Reading a minibinder's interface with dUTP diphosphatase

The target is dUTP diphosphatase, an enzyme that hydrolyzes dUTP.

Target sequence: MSNQLQIKLLSDNATMPTRNHSTDAGFDIYAAETIILEPQEKALIATDIAVNIPKGYVGLLTSRSGVSSKTDLVIETGKIDAGFHGNMKINIKNDEEILEEWVSYHFSNVASDIEGNITLLDSEEVMTGSYKINKGDKLAQLVIVPIWTPELEVVEDFDSESDRGEKGFGSSGY

Starting binder, 77 residues: RDIFDEVEEIIDEVDSTPIDNYPNFKELFENFKEFVKDFKEVLEKGISEKEEKRFEKHIRRYIKSFKQEIKEIKEEQ

Structure prediction before any mutation:
Amino acid sequence: MSNQLQIKLLSDNATMPTRNHSTDAGFDIYAAETIILEPQEKALIATDIAVNIPKGYVGLLTSRSGVSSKTDLVIETGKIDAGFHGNMKINIKNDEEILEEWVSYHFSNVASDIEGNITLLDSEEVMTGSYKINKGDKLAQLVIVPIWTPELEVVEDFDSESDRGEKGFGSSGY
Amino acid sequence: RDIFDEVEEIIDEVDSTPIDNYPNFKELFENFKEFVKDFKEVLEKGISEKEEKRFEKHIRRYIKSFKQEIKEIKEEQ
Repeated sequence: MSNQLQIKLLSDNATMPTRNHSTDAGFDIYAAETIILEPQEKALIATDIAVNIPKGYVGLLTSRSGVSSKTDLVIETGKIDAGFHGNMKINIKNDEEILEEWVSYHFSNVASDIEGNITLLDSEEVMTGSYKINKGDKLAQLVIVPIWTPELEVVEDFDSESDRGEKGFGSSGY
Repeated sequence: RDIFDEVEEIIDEVDSTPIDNYPNFKELFENFKEFVKDFKEVLEKGISEKEEKRFEKHIRRYIKSFKQEIKEIKEEQ
């Protein structure tokens, strides 16, 4: 296998994935669109990137610590299968809570960016705790991982015994 | 540190910064002062510890952004 991963930039809105160091696990993945996420909102954010992951591997499209440690944004890890050539989407949620006592004072033209800094919105008011994700924001990372994709064999008994046996989460209390 | 000590400190710092030519910063600062006023009002009514910490979290985000902007403004002069 060559030491290259084929990618397609699906539009002019795409930002080329980057890696800071050649041995780093992940490529930085950028948002291809601008969106506002109010508290508890979810979205699938386009990257406008497609990848040609080879058989025997999976792409994990996941959070980066630069965002997850500074914000209330939560990224659900996406699994990019070998042979999926569609637009990779970042599955993201603003995990900020909605509080009833907050309601009468919770709207303004202010949101946070992906660094957690406060920014003005042009002409719209949003709940306090909203995030504005801009096109070109370094939002996620893609990690390529070798995987084993065996055929399944149904058995009545396993060939080997284990110390854990059938006691996955009940053997010692969790 | 008391959050209101942090608020007083940033207000003093902004007051000593020439911001007339930075209309977005001025608007953010007015939004901040309104937010702090709202926080004081809900504290008097009584709010949960969870809600209080959420207000403080957002106040600190404002303060962080102001310190960064003030640094940039002073470097331009």

All structures and effects described here are computed, and none is measured.

The starting design meets the target with its second and third helices. On helix 2, N24, E27 and L28 rest against target L120, N31 meets N109 and V110, and F35 lies against W102 and T128. On helix 3, K50, R54, K57 and R61 form salt bridges in an acidic patch made of target D72, E96 and E97. Binder F55 and H58 touch target W102, while Y62 and S65 meet I118. Each round mutates the best design so far, called the parent, and is compared with it.

Round 1. What does R54P, in helix 3, do?

Result: Predicted binding is about the same, and the parent stays. The arginine's salt bridges to target E96 and E97 give way to a proline contact with L99, and binder R61 picks up E96. Proline usually strains a helix, so the new contacts may be offsetting a cost.

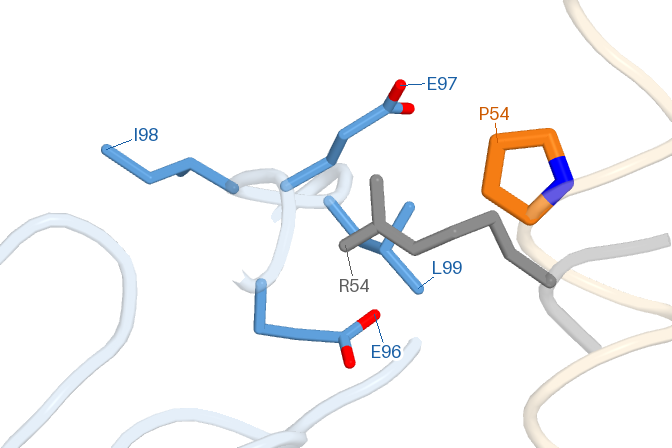
R54P near target E96, E97 and L99, with the old side chain gray, the new one orange and target residues blue. The close-ups each come from a single predicted structure, whose polar contacts are dashed; the discussion ignores those that don't recur across predictions.

Round 2. How does Y62I, further along helix 3, fare?

Result: The calculation disfavors it. Tyrosine rests on target I118, whereas the isoleucine variant cannot be placed on the target with confidence. A shorter, branched side chain may be a poor substitute for the ring, though there is no reliable structure to show this.

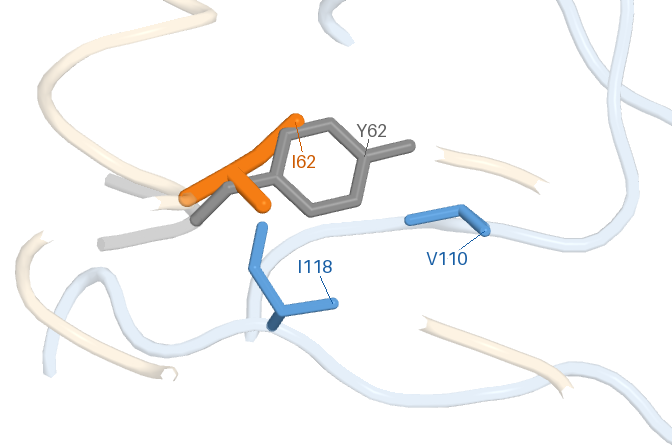
Y62I with target V110 and I118.

Round 3. What follows from N31F in helix 2?

Result: The model sees little difference, so the mutation is not kept. Phenylalanine gives up the asparagine's hydrogen bond to target N109 and lies against S108 and V110. Binder L28 and Y62 also reach V110, while E27 loses its bond to N109. Added nonpolar contact seems to balance the lost polar bonds.

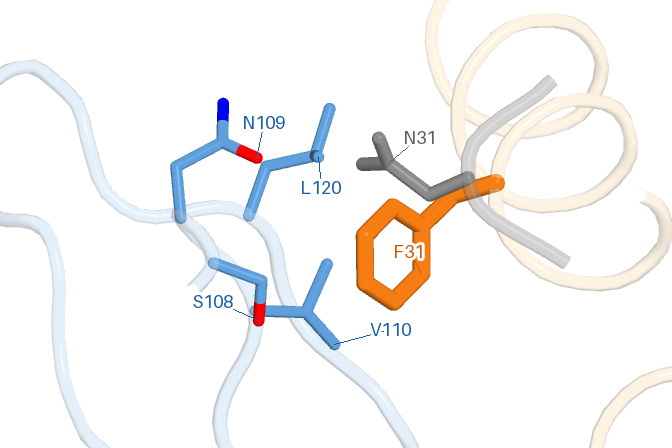
N31F among target S108, N109 and V110.

Round 4. What is the effect of F35I, also in helix 2?

Result: This variant is less likely to bind, by the model. Phenylalanine sits against target W102 and T128, but with isoleucine no dependable binding arrangement emerges. Both side chains are hydrophobic, which suggests that size or shape matters here too.

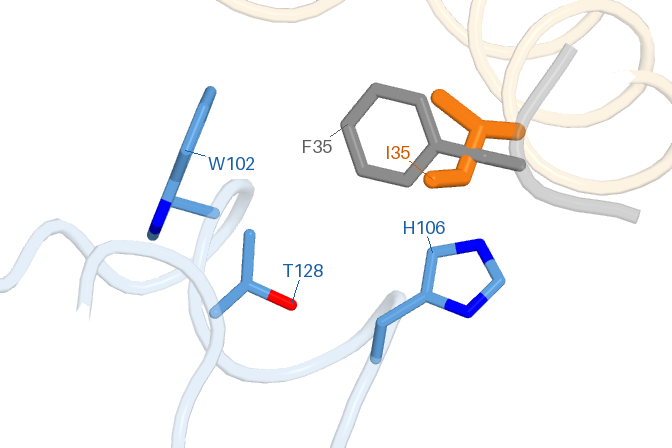
F35I beside target W102, H106 and T128.

Round 5. What happens with F55Y in helix 3?

Result: The calculation is essentially indifferent, and the parent stands. The ring trades contact with target W102 for contact and a hydrogen bond with H106. The added hydroxyl is accommodated, but a new hydrogen bond need not bring a net benefit.

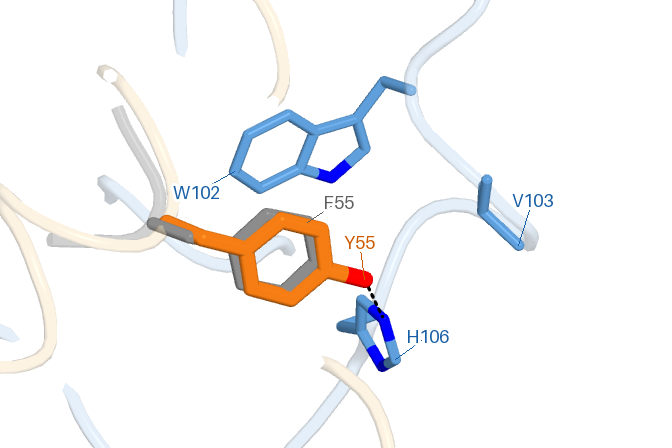
F55Y near target W102, V103 and H106.

Round 6. How does S65L, late in helix 3, compare?

Result: It is predicted to destabilize the complex. Serine donates or accepts a hydrogen bond at the backbone of target I118, and the leucine variant has no trustworthy placement. Leucine lacks a hydroxyl and is bulkier, either of which could matter so close to a target strand.

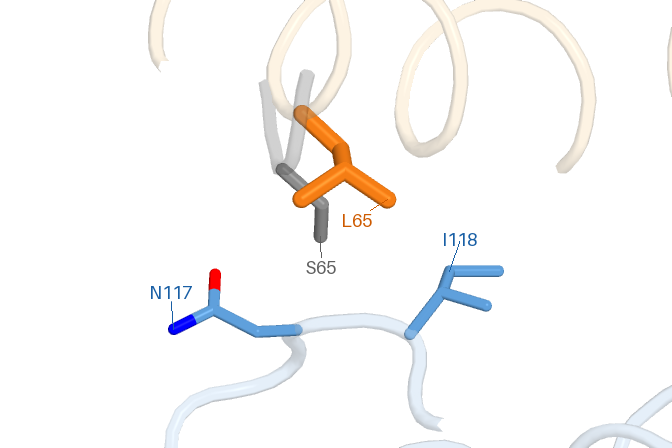
S65L next to target N117 and I118.

Round 7. What does R61N in helix 3 change?

Result: There is no clear predicted gain or loss, and R61 stays. Asparagine still touches target I118 but loses the arginine's salt bridge to D72 and hydrogen bond to Y131. Binder R54 now pairs with D72, which may compensate.

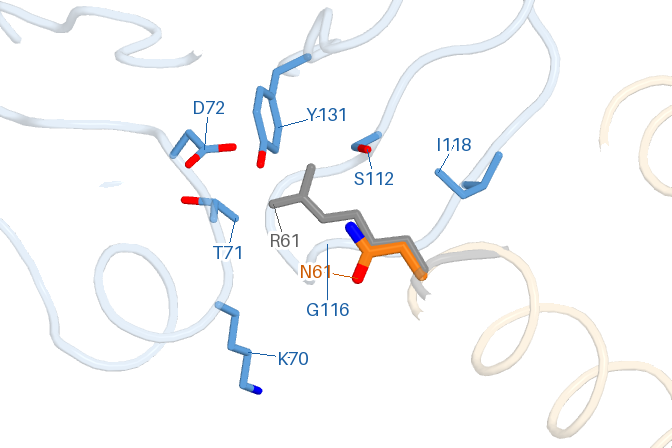
R61N with target D72, I118 and Y131.

Round 8. What comes of R54L in helix 3?

Result: The calculation favors it, and it becomes the parent. Leucine abandons the salt bridges to target E96 and E97 to lie against L99, and binder L28 gains contact with V110. Proline also reached L99 without an overall benefit. Leucine plausibly does better because it supplies that nonpolar contact while suiting a helix.

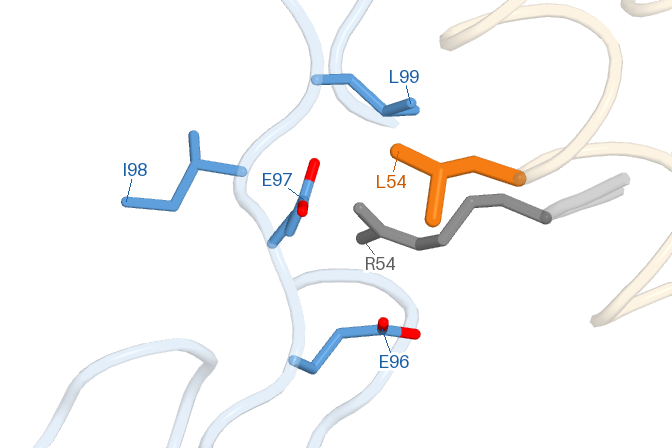
R54L beside target E96, E97 and L99.

Round 9. On the parent carrying L54, how does Y62V fare?

Result: Predicted binding is much weaker. Valine keeps the tyrosine's contact with target I118 and adds F107, while binder N31 loses V110. These contacts alone do not explain so large a drop. Together with Y62I, it suggests that small branched side chains cannot replace this ring.

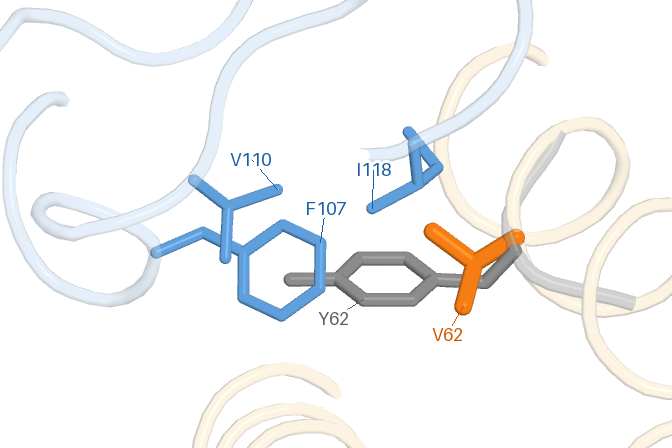
Y62V among target F107, V110 and I118.

Round 10. What does F35L do in helix 2?

Result: It brings a predicted loss. In this parent, phenylalanine lies against target H106 and T128, whereas leucine only grazes H106. Binder R61 also loses its hydrogen bond to Y131. Leucine probably fills too little of the space that the ring occupies.

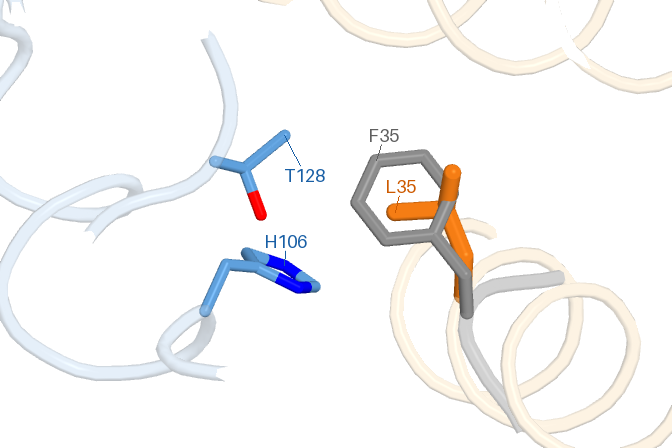
F35L with target H106 and T128.

Round 11. And F35Y at the same position?

Result: The model disfavors this mutation. Tyrosine retains the contacts with target H106 and T128, though binder R61 slips off I118. The cause is not evident from the contacts, but the hydroxyl may be awkward to accommodate. With isoleucine and leucine also faring worse, the site appears to prefer a plain, nonpolar ring.

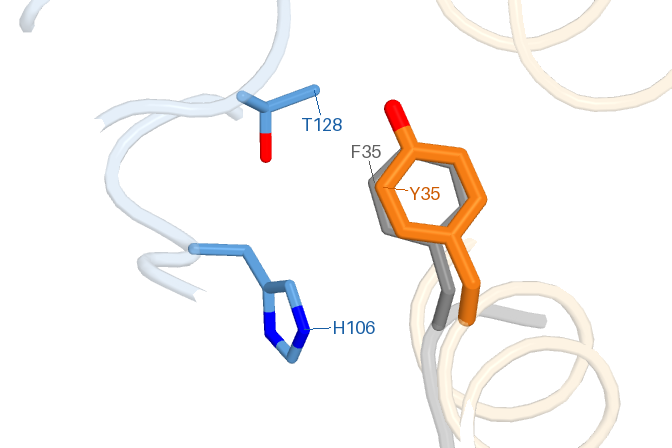
F35Y with target H106 and T128.

Round 12. What is the effect of D38F in helix 2?

Result: Predicted binding hardly moves, so the parent is unchanged. Aspartate touches target H106, and phenylalanine spreads across E101, Y105 and H106. Touching more of the target does not by itself improve a design.

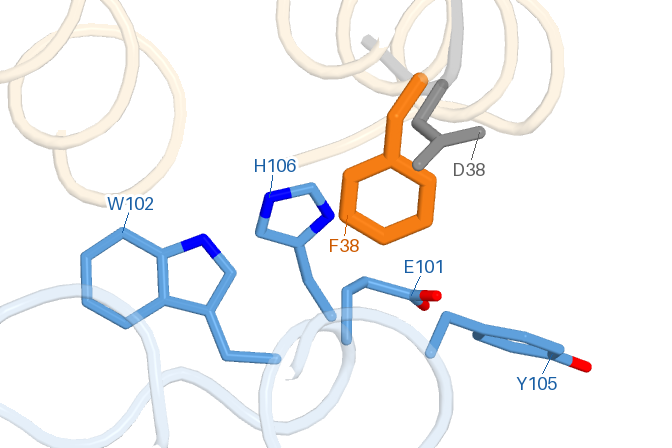
D38F near target E101, Y105 and H106.

Round 13. How does E51Q, early in helix 3, turn out?

Result: It is predicted to stabilize the complex and is carried forward. Glutamine keeps the glutamate's contact with target L99, adds E100 and hydrogen-bonds to the E100 backbone. Binder F35 reaches L99 and R61 pairs with E96, although H58 and R61 lose hydrogen bonds to E96 and Y131, respectively. A neutral amide likely suits this acidic loop because it sheds a negative charge and can donate a hydrogen bond.

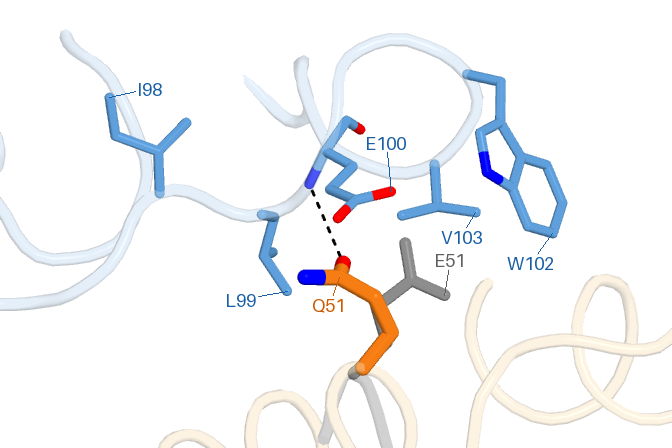
E51Q beside target I98, L99 and E100.

Round 14. With Q51 and L54 in place, what does K57A in helix 3 do?

Result: The predicted loss is large. Lysine forms salt bridges with target D72 and E96, while alanine makes no lasting contact. This positive charge appears far more important than the one given up at position 54, so salt bridges to the same patch need not be equally valuable.

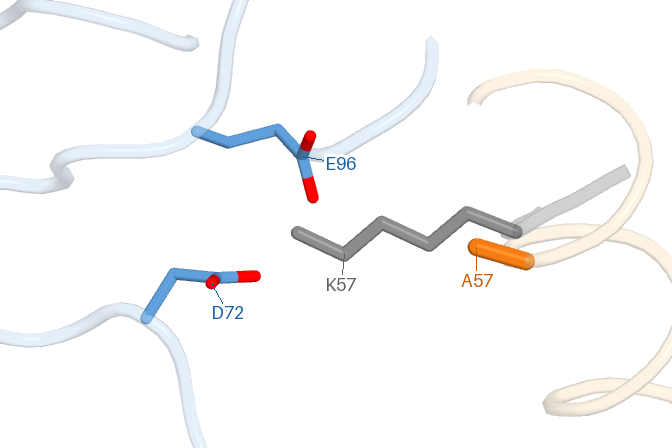
K57A with target D72 and E96.

Round 15. What happens with H58Q, next door in helix 3?

Result: By the model, the variant is less likely to bind. Histidine nestles against target E96, L99 and T128, and glutamine keeps only T128. Binder F35 also loses L99, and L54 loses E97. The flat ring may fill this junction and support its neighbors better than a flexible amide can.

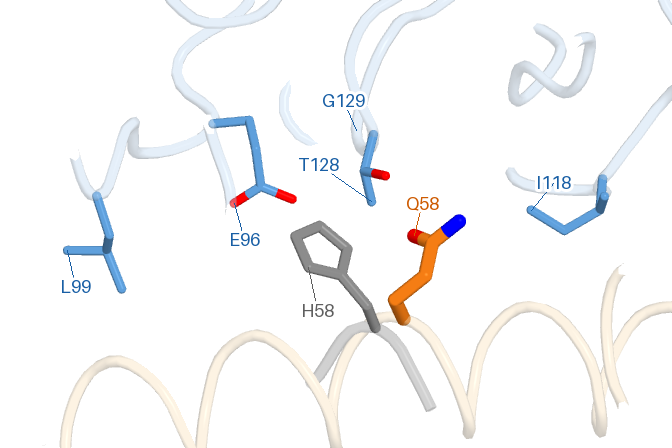
H58Q among target E96, L99 and T128.

Round 16. How do N31I and D38A in helix 2 fare together with S65T in helix 3?

Result: Predicted binding is stronger, and all three mutations enter the parent. Isoleucine keeps the asparagine's contact with target V110 and adds F107. Alanine trades the aspartate's hydrogen bond to H106 for contact with W102 and F107. Threonine, unlike the leucine tried earlier, has a hydroxyl, and it preserves the bond to the I118 backbone while touching N117.

Binder E34 and F35 also meet target F107, although F35 leaves T128. A nonpolar cluster around F107 may explain the gain, but no single mutation can be credited.

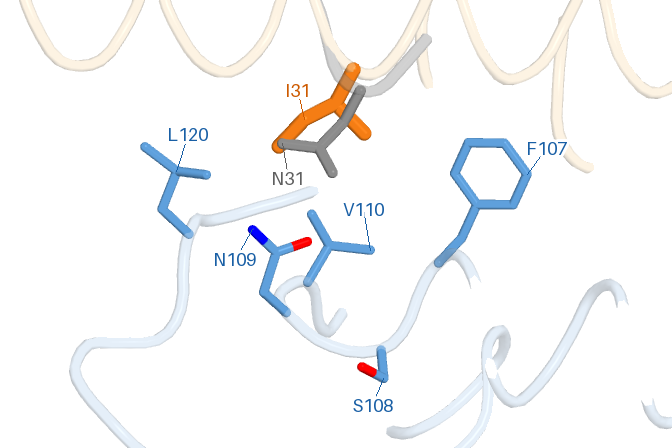
N31I near target F107, N109 and V110.

Round 17. What comes of combining F35L in helix 2 with K50R and Y62W in helix 3?

Result: The combination is disfavored by the calculation. Leucine touches target Y105 in place of the phenylalanine's L99, V103 and F107. Arginine keeps the lysine's salt bridge to E97, and tryptophan keeps I118 while adding V110. Binder I31 loses V110, and E34 loses F107. F35L is a plausible contributor because it fared worse alone on an earlier parent, but the three effects cannot be separated.

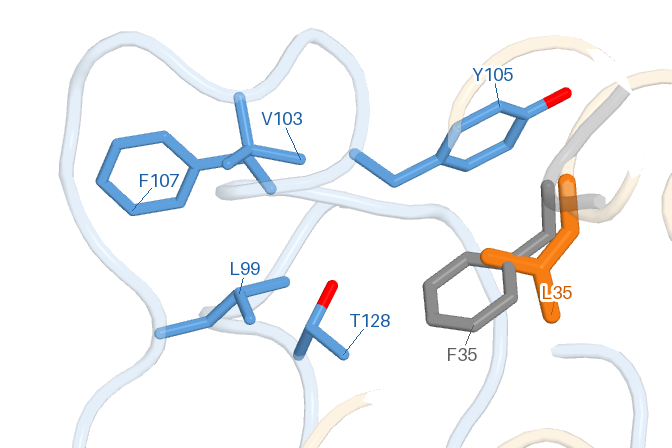
F35L with target L99, V103, Y105 and F107.

The best design overall comes from round 16 and carries N31I, D38A, E51Q, R54L and S65T. Its predicted binding is much stronger than that of the starting design, and its interface is modelled with confidence.

Final sequence: RDIFDEVEEIIDEVDSTPIDNYPNFKELFEIFKEFVKAFKEVLEKGISEKQEKLFEKHIRRYIKTFKQEIKEIKEEQ

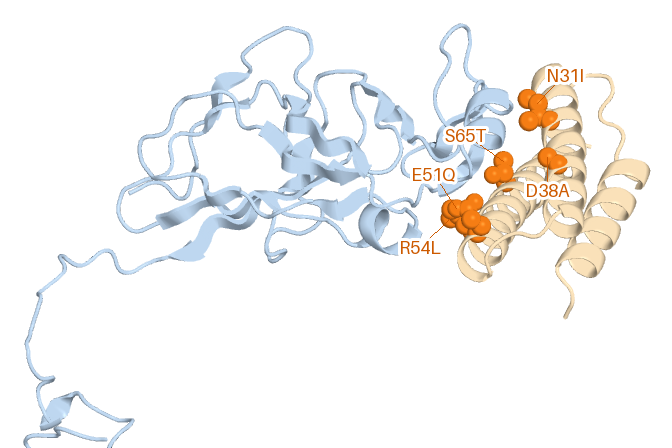
The final complex, with the target pale blue, the binder pale orange and side chains that differ from the start as orange spheres.

What does this target want from a binder? The predictions favor nonpolar cover over target L99, V103, F107, V110 and I118. On the binder, that means phenylalanine at 35, leucine at 54 and tyrosine at 62, with the histidine ring at 58 bordering L99. Isoleucine at 31 and alanine at 38 fit this picture, though they were favored only as part of a combination.

At the target's acidic loops, the predictions favor lysine at binder position 57, facing D72 and E96, and neutral glutamine at 51, bonding to the backbone. At 65 they point to a small hydroxyl side chain that can reach the I118 backbone. They argue against removing the charge at 57, putting leucine at 65 or glutamine at 58, using isoleucine or valine at 62, and replacing F35 with isoleucine, leucine or even tyrosine.